Side-chain substitutions in a minibinder against the exodeoxyribonuclease VII small subunit

The target was the exodeoxyribonuclease VII small subunit from Actinomycetota.

Target sequence: MAKEVSYADALAELDEILNELEAVDVDVDRLADRVSRAAELIAVCRERIGAARIRVDEIVSGLPAADND

Starting binder sequence: KTEDQKRRYIRHLTTSLELLLRISRRRARQPGGAVTPDILRDLALLADNARRFAVFVESLRDTGKTPLIRAGEVFIAQFLGFVADDLKSK

Here is the predicted structure of the unmutated complex.
Amino acid sequence: MAKEVSYADALAELDEILNELEAVDVDVDRLADRVSRAAELIAVCRERIGAARIRVDEIVSGLPAADND
Amino acid sequence: KTEDQKRRYIRHLTTSLELLLRISRRRARQPGGAVTPDILRDLALLADNARRFAVFVESLRDTGKTPLIRAGEVFIAQFLGFVADDLKSK
Repeated sequence: MAKEVSYADALAELDEILNELEAVDVDVDRLADRVSRAAELIAVCRERIGAARIRVDEIVSGLPAADND
Repeated sequence: KTEDQKRRYIRHLTTSLELLLRISRRRARQPGGAVTPDILRDLALLADNARRFAVFVESLRDTGKTPLIRAGEVFIAQFLGFVADDLKSK
């Protein structure tokens, strides 16, 4: 509902964020903002991939190296 | 040390985004979104980078960079979801 960004638009904005992070010395607050926006755009990409079932709990908790956290 | 941590954070992030964009663009070129051996290799690299990024984000917990840590955790969760979705979409 609140997301009007298409898959192609999301990829383009992710590319813009990547270029910004590589070209400009961003401060920590800006970096956090850019990362949060990137996460939103990835969520859009995931919605557009369709009905793929996502078991985020299983993936996060089942990661062999990360589970030791 | 703060600048080194910021550079490492950015490097993990840009590596993740570069791989995600490469995978997404290659999938868009494939009829029916087919997964090729190159795409599978990039997905494996993506998953490995996500794990390393998660370890790095945890290492920042005592630095007081709470907004950056939270943003990183959300990013990693979405990123891992992308990998899982891409593998299941054929």

All structures and binding outcomes described here were computed predictions, not measurements.

The first design carried Lys6→Thr + Arg51→Val. In binder helix 1, Lys6 formed a salt bridge with target Asp25 and a hydrogen bond to the backbone of target Val26; in helix 2, Arg51 lay against target Pro64. Set against the starting binder, which served as the baseline, the variant was indistinguishable in predicted binding and was not kept. Thr6 only grazed target Val28 and Leu31, and Val51 had no lasting partner. New packing between binder Ile10 and target Val26 may have offset the losses.

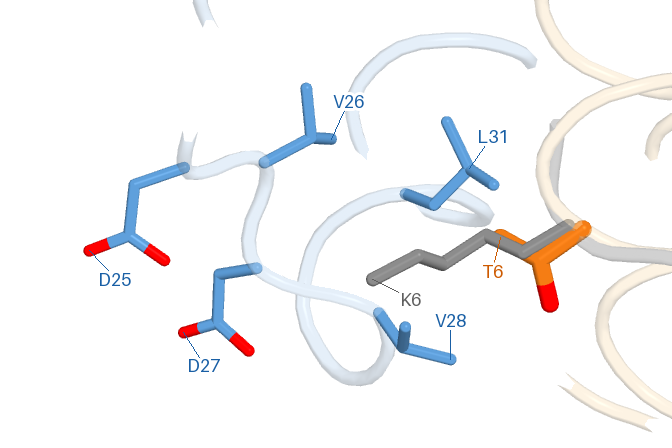
Lys6→Thr beside target Asp25, Val26, Val28 and Leu31, with the old side chain gray, the new one orange and target residues blue. Only one of the repeated predictions is pictured each time, with dashes for its possible hydrogen bonds; the discussion ignores those that don't recur across predictions.

Pro67→Arg replaced a helix 3 proline that only brushed target Ala32. It left the binder's predicted hold on the target tighter, and this design became the baseline. Arg67 rested against Ala32 and formed salt bridges with target Asp29 and Asp33. A long, positive side chain probably suited this acidic patch well enough to outweigh contacts lost elsewhere, including the hydrogen bond from binder Ser24 to target Tyr7.

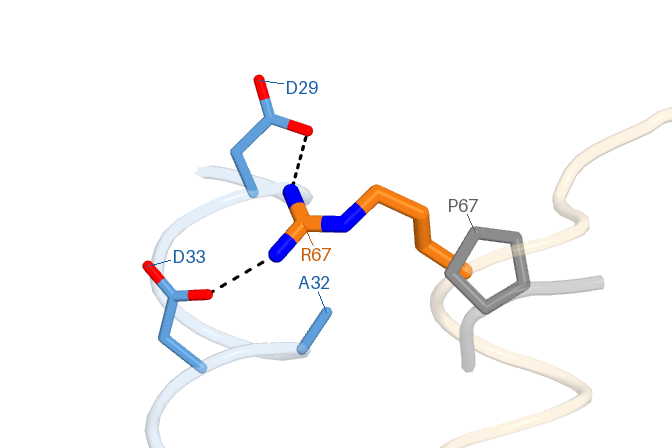
Pro67→Arg with target Asp29, Ala32 and Asp33.

Lys88→Ala shortened a helix 3 residue that had no stable contact with the target. With it adopted, the target was predicted to be held more tightly, so it was carried forward. Ala88 just reached target Arg53, and binder Phe82 gained packing against target Cys45. Removing a positive charge near Arg53 may have eased repulsion, although the contacts did not establish this.

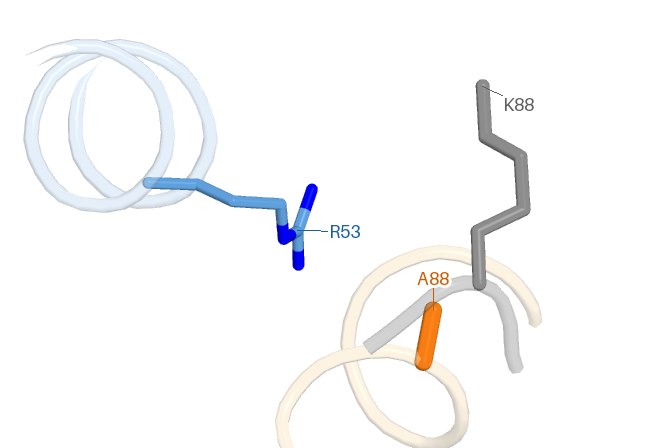
Lys88→Ala near target Arg53.

The next design combined Leu13→Gln + Leu68→Arg. Leu13, in helix 1, packed against target Leu21 and Val35, while Leu68, in helix 3, covered target Leu31 and Ala32. Compared with the baseline, its computed binding was far inferior, and it was dropped. The binder could not be placed reliably on the target, so no new contacts could be read. Polar groups probably fitted these hydrophobic sites poorly, but this design alone could not divide the blame.

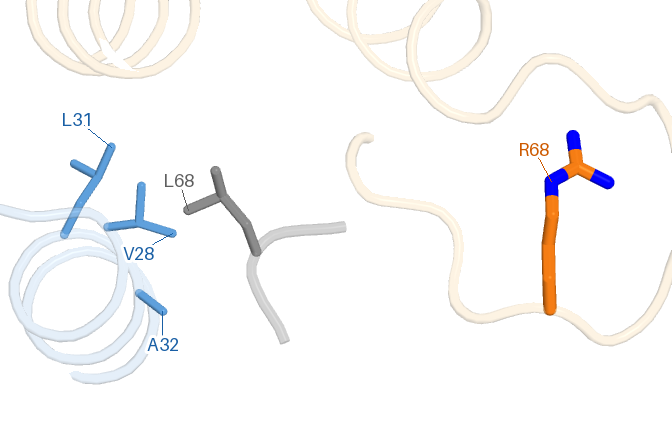
Leu68→Arg with target Val28, Leu31 and Ala32, the variant overlaid on the baseline pose.

Asp86→Val removed a charge from helix 3, where the aspartate had no regular target partner. The modelled hold stayed about as it was, and the baseline stood. Val86 made only glancing contact with target Ile49, apparently too little for its hydrophobic surface to matter.

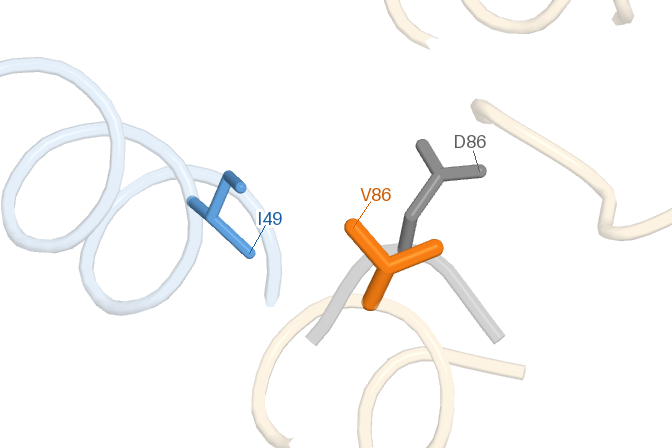
Asp86→Val near target Ile49.

Glu18→Arg + Phe79→Leu altered helices 1 and 3. Binder Glu18 lay against target Leu18, close to the like charge of target Glu22, and Phe79 skimmed target Ile42. With both substitutions, the target was expected to be held more tightly, and the pair entered the baseline. Arg18 formed a salt bridge with Glu22, while Leu79 still only skimmed Ile42. Turning repulsion into attraction was a plausible reason, though neither substitution was tested alone.

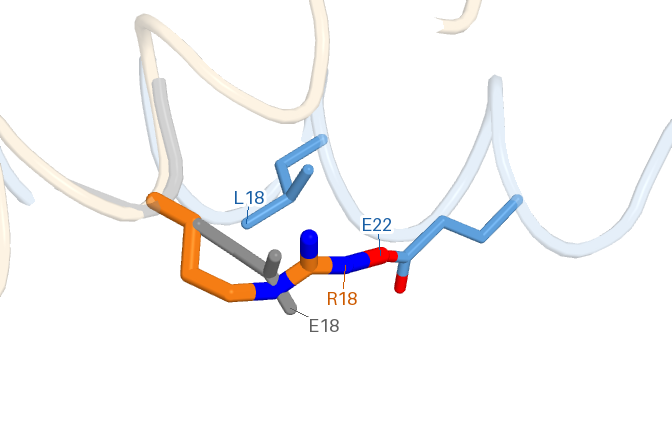
Glu18→Arg with target Leu18 and Glu22.

In Ser24→Asn + Ala77→Ser, the original helix 1 serine sat against target Leu11, and the helix 3 alanine lightly touched target Arg46. Measured in prediction alone, the variant's binding could not be told from the baseline's, and it was set aside. Asn24 packed against target Tyr7 and Leu11 and hydrogen-bonded to Tyr7, Ser77 had no steady partner, and binder Leu79 settled against target Ile42. The added hydrogen bond may only have repaid the cost of taking polar groups out of water.

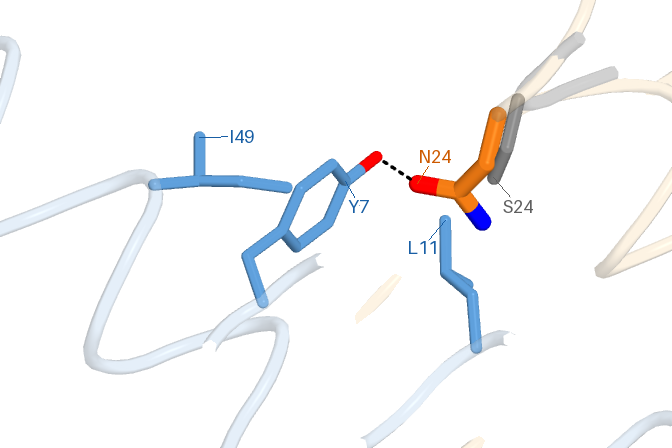
Ser24→Asn with target Tyr7, Leu11 and Ile49.

Tyr9→Ser replaced a helix 1 aromatic ring that lay across target Leu31 and Val35. It left the predicted hold looser than the baseline's, so the tyrosine stayed. Ser9 made no lasting contact, and despite some new packing elsewhere, the salt bridge from binder Lys6 to target Asp25 disappeared. Serine was probably too small and polar to cover this hydrophobic patch.

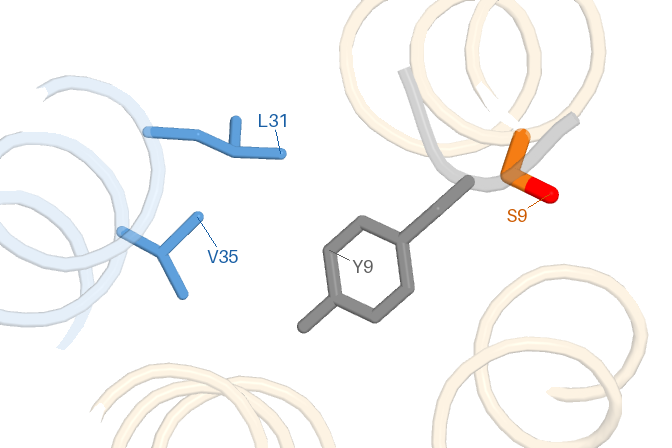
Tyr9→Ser with target Leu31 and Val35.

Leu68→Arg was then tried alone, replacing the leucine that covered target Leu31 and Ala32. Were it adopted, the target would be held more weakly, according to the prediction, so the baseline was retained. Arg68 merely brushed target Val28, Leu31 and Ala32, and binder Arg67 lost its packing on Ala32. A charged group seemed a poor match for this nonpolar surface. The larger loss with Leu13→Gln + Leu68→Arg suggested that Gln13 had done additional harm, although the baselines differed.

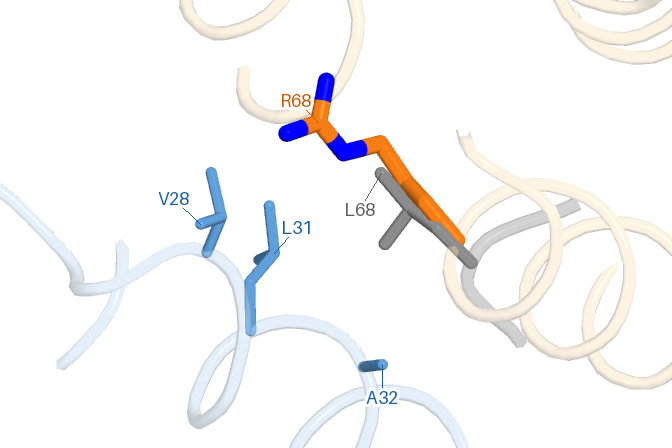
Leu68→Arg with target Val28, Leu31 and Ala32.

Leu13→Tyr enlarged the helix 1 side chain that met target Leu21 and Val35. Set against the baseline, this variant was far inferior in predicted binding and was discarded. Tyr13 touched target Ile17, Leu21, Val35 and Ala38 and hydrogen-bonded to the backbone of target Arg34, while binder Thr14 lost contact with target Leu21. The added contacts did not explain the result. The ring may have crowded the space between the helices or buried its hydroxyl at a cost.

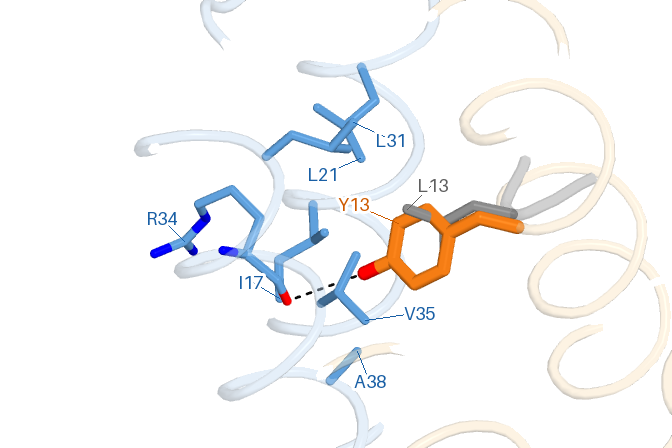
Leu13→Tyr among target Ile17, Leu21, Arg34, Val35 and Ala38.

Lys6→Arg + Leu68→Arg came next. Binder Lys6 paired with target Asp25, hydrogen-bonded to the Val26 backbone and leaned on Val28; binder Leu68 covered target Leu31 and Ala32. The pair loosened the computed hold and was not kept. Arg6 retained only the packing on Val28 and Arg68 only that on Leu31, while binder Arg67 lost its salt bridge to target Asp29. Since Leu68→Arg alone had fared similarly, it could account for the loss, and the effect of Arg6 remained uncertain.

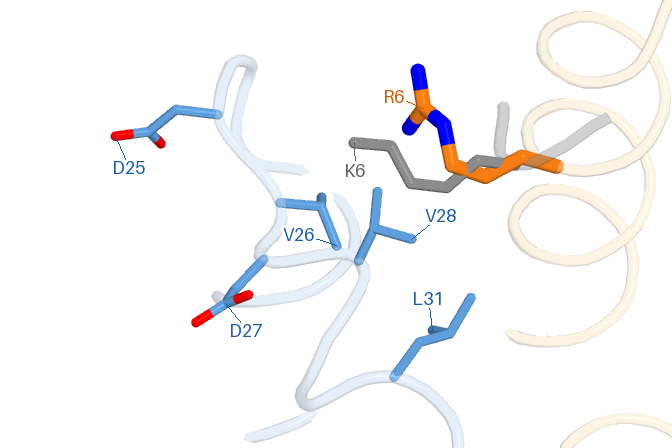
Lys6→Arg beside target Asp25, Val26 and Val28.

Leu68→Lys put a different positive side chain in place of the leucine on target Leu31 and Ala32. Had it been adopted, the target would have been held far more weakly, by prediction, than in the baseline. Lys68 scarcely reached target Val28, and the salt bridges from binder Lys6 to target Asp25 and from binder Arg67 to target Asp29 were lost. As with arginine, the likely cause was a charge where the target offered hydrophobic packing.

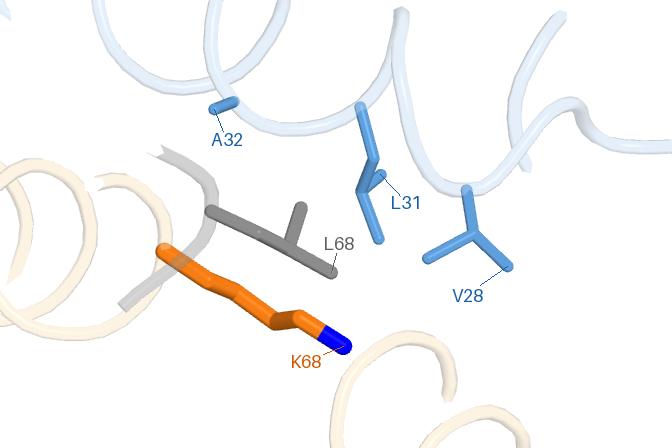
Leu68→Lys with target Val28, Leu31 and Ala32.

Leu13→Val + Lys90→Gln changed the leucine against target Leu21 and Val35, together with the binder's terminal loop residue, which had no stable contact. Compared with the baseline, the variant showed superior predicted binding and replaced it. Val13 packed only against Val35, and Gln90 remained free. Binder Thr14, Leu68 and Ala71 gained packing against target Glu22, Val28 and Ala32, respectively. A smaller nonpolar residue at position 13 may have let the helices settle together, but a contribution from Gln90 could not be excluded.

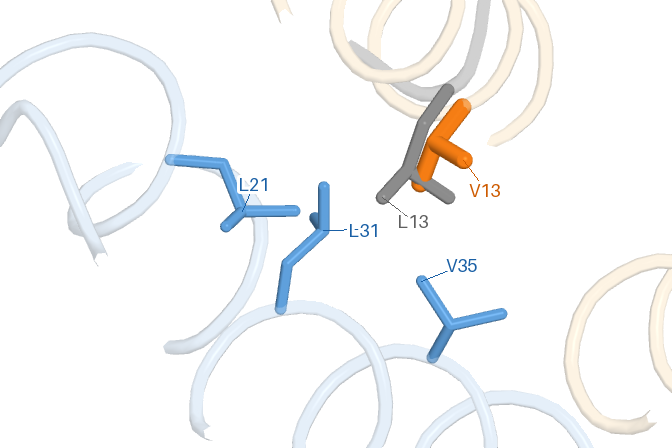
Leu13→Val with target Leu21, Leu31 and Val35.

Arg8→Glu + Arg41→Glu reversed charges in helices 1 and 2, where neither arginine consistently touched the target. The predicted hold was left much as it was, and the baseline did not change. Neither glutamate found a target partner, so these positions probably tolerated the reversal because they lay outside the interface.

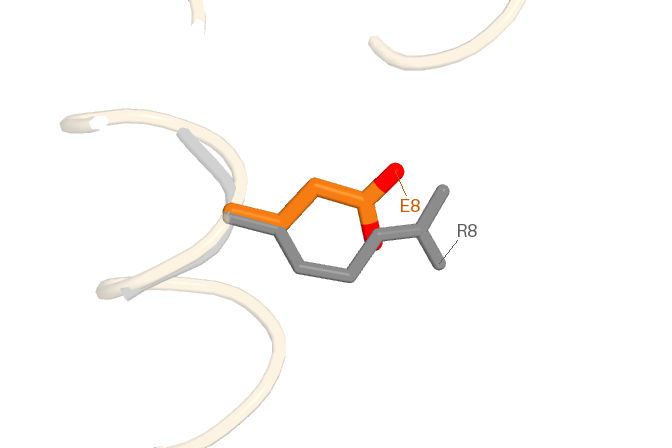
Arg8→Glu, with no target residue near enough to be drawn.

Asp85→Pro + Asp86→Asn changed neighbors in helix 3. Asp85 formed a salt bridge with target Arg46, and Asp86 grazed target Ile49. With this pair in place, the target was expected to be held more weakly, so both aspartates stayed. Pro85 lacked the bridge and only just met target Asp57, while Asn86 lay against target Arg53. Loss of the charge pair and proline's tendency to disrupt helices were both plausible causes, though the substitutions were not separated.

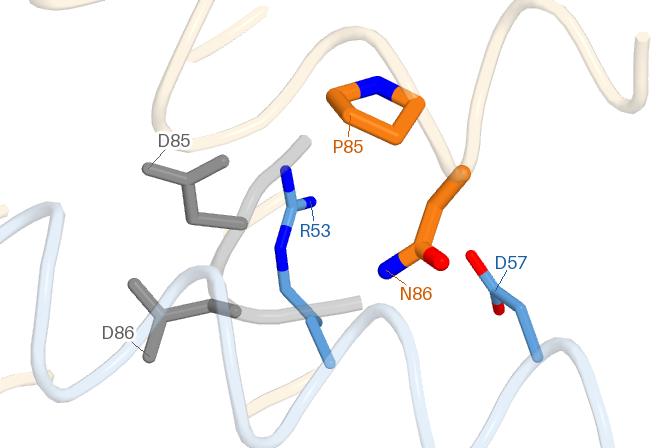
Asp85→Pro + Asp86→Asn near target Arg53 and Asp57, the baseline binder overlaid on the variant's pose.

Tyr9→Met + Leu17→Trp altered helix 1, where Tyr9 covered target Leu31 and Val35 and Leu17 met target Leu18. Set against the baseline, the variant proved far inferior in modelled binding and was rejected. Met9 kept the tyrosine's partners, and Trp17 reached target Leu11, Leu14 and Leu18. However, the binder shifted, and its Leu21 lost contact with target Leu14 and Asp15. The bulky indole may have displaced the helix, although Met9 could also have contributed.

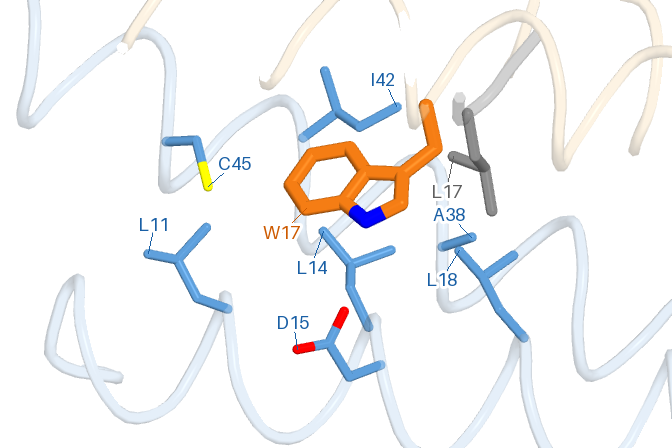
Leu17→Trp among target Leu11, Leu14, Asp15 and Leu18.

Arg27→Phe + Asp85→Asn replaced a helix 1 arginine without a steady partner and the aspartate paired with target Arg46. It left the predicted hold looser and was not carried forward. Phe27 packed against target Ile49 and binder Asp86 gained a salt bridge with target Arg53, but Asn85 only brushed Arg46 and Arg53. Both designs that removed Asp85 had lost ground, which pointed to its salt bridge, though each included a second substitution.

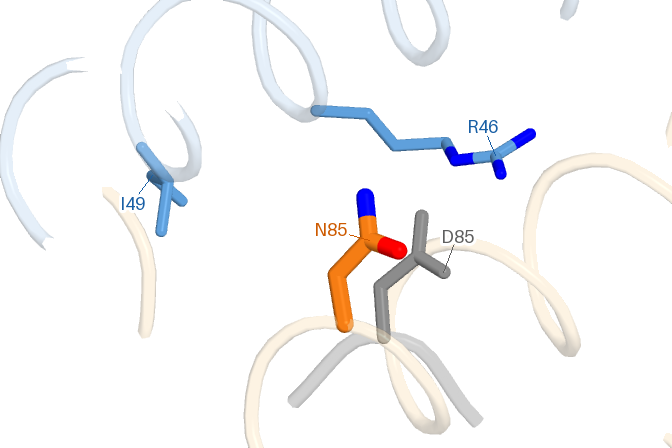
Asp85→Asn with target Arg46 and Ile49.

The best design overall carried Leu13→Val + Glu18→Arg + Pro67→Arg + Phe79→Leu + Lys88→Ala + Lys90→Gln. Its predicted binding was far better than that of the starting binder, and its interface was modelled with confidence.

Final binder sequence: KTEDQKRRYIRHVTTSLRLLLRISRRRARQPGGAVTPDILRDLALLADNARRFAVFVESLRDTGKTRLIRAGEVFIAQLLGFVADDLASQ

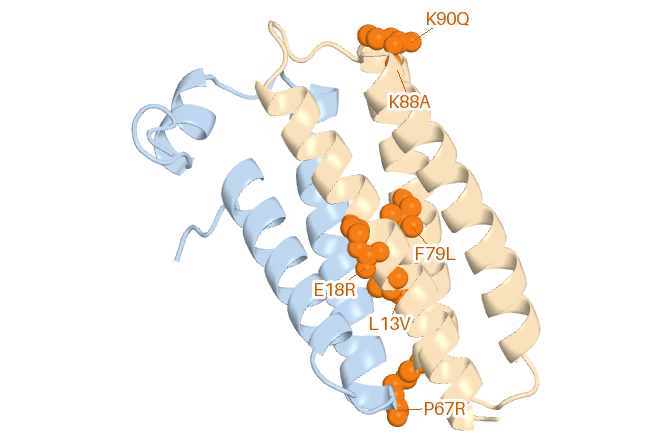
The whole final complex, with the target pale blue, the binder pale orange and the side chains that differ from the start as orange spheres.

Taken together, the predictions favored a closely fitted hydrophobic face on binder helices 1 and 3. Around target Val28, Leu31, Ala32 and Val35, they preferred tyrosine to serine at binder position 9, a compact nonpolar residue such as valine at 13, and leucine to a positive charge at 68. Binder Leu17 and Leu21 extended this face over target Leu11, Leu14 and Leu18, while binder Leu20, Phe75, Leu79 and Phe82 gathered around target Ile42, although none of these was varied alone.

At the edges, the predictions favored complementary charges: binder Arg67 facing target Asp29 and, on the weaker evidence of paired substitutions, binder Arg18 facing target Glu22 and binder Asp85 facing target Arg46. They also preferred alanine to lysine at position 88, near target Arg53. They argued against charged or small polar residues on the central hydrophobic patch, against a bulky ring at position 13 and possibly at 17, and against assuming that added contacts would make a better interface.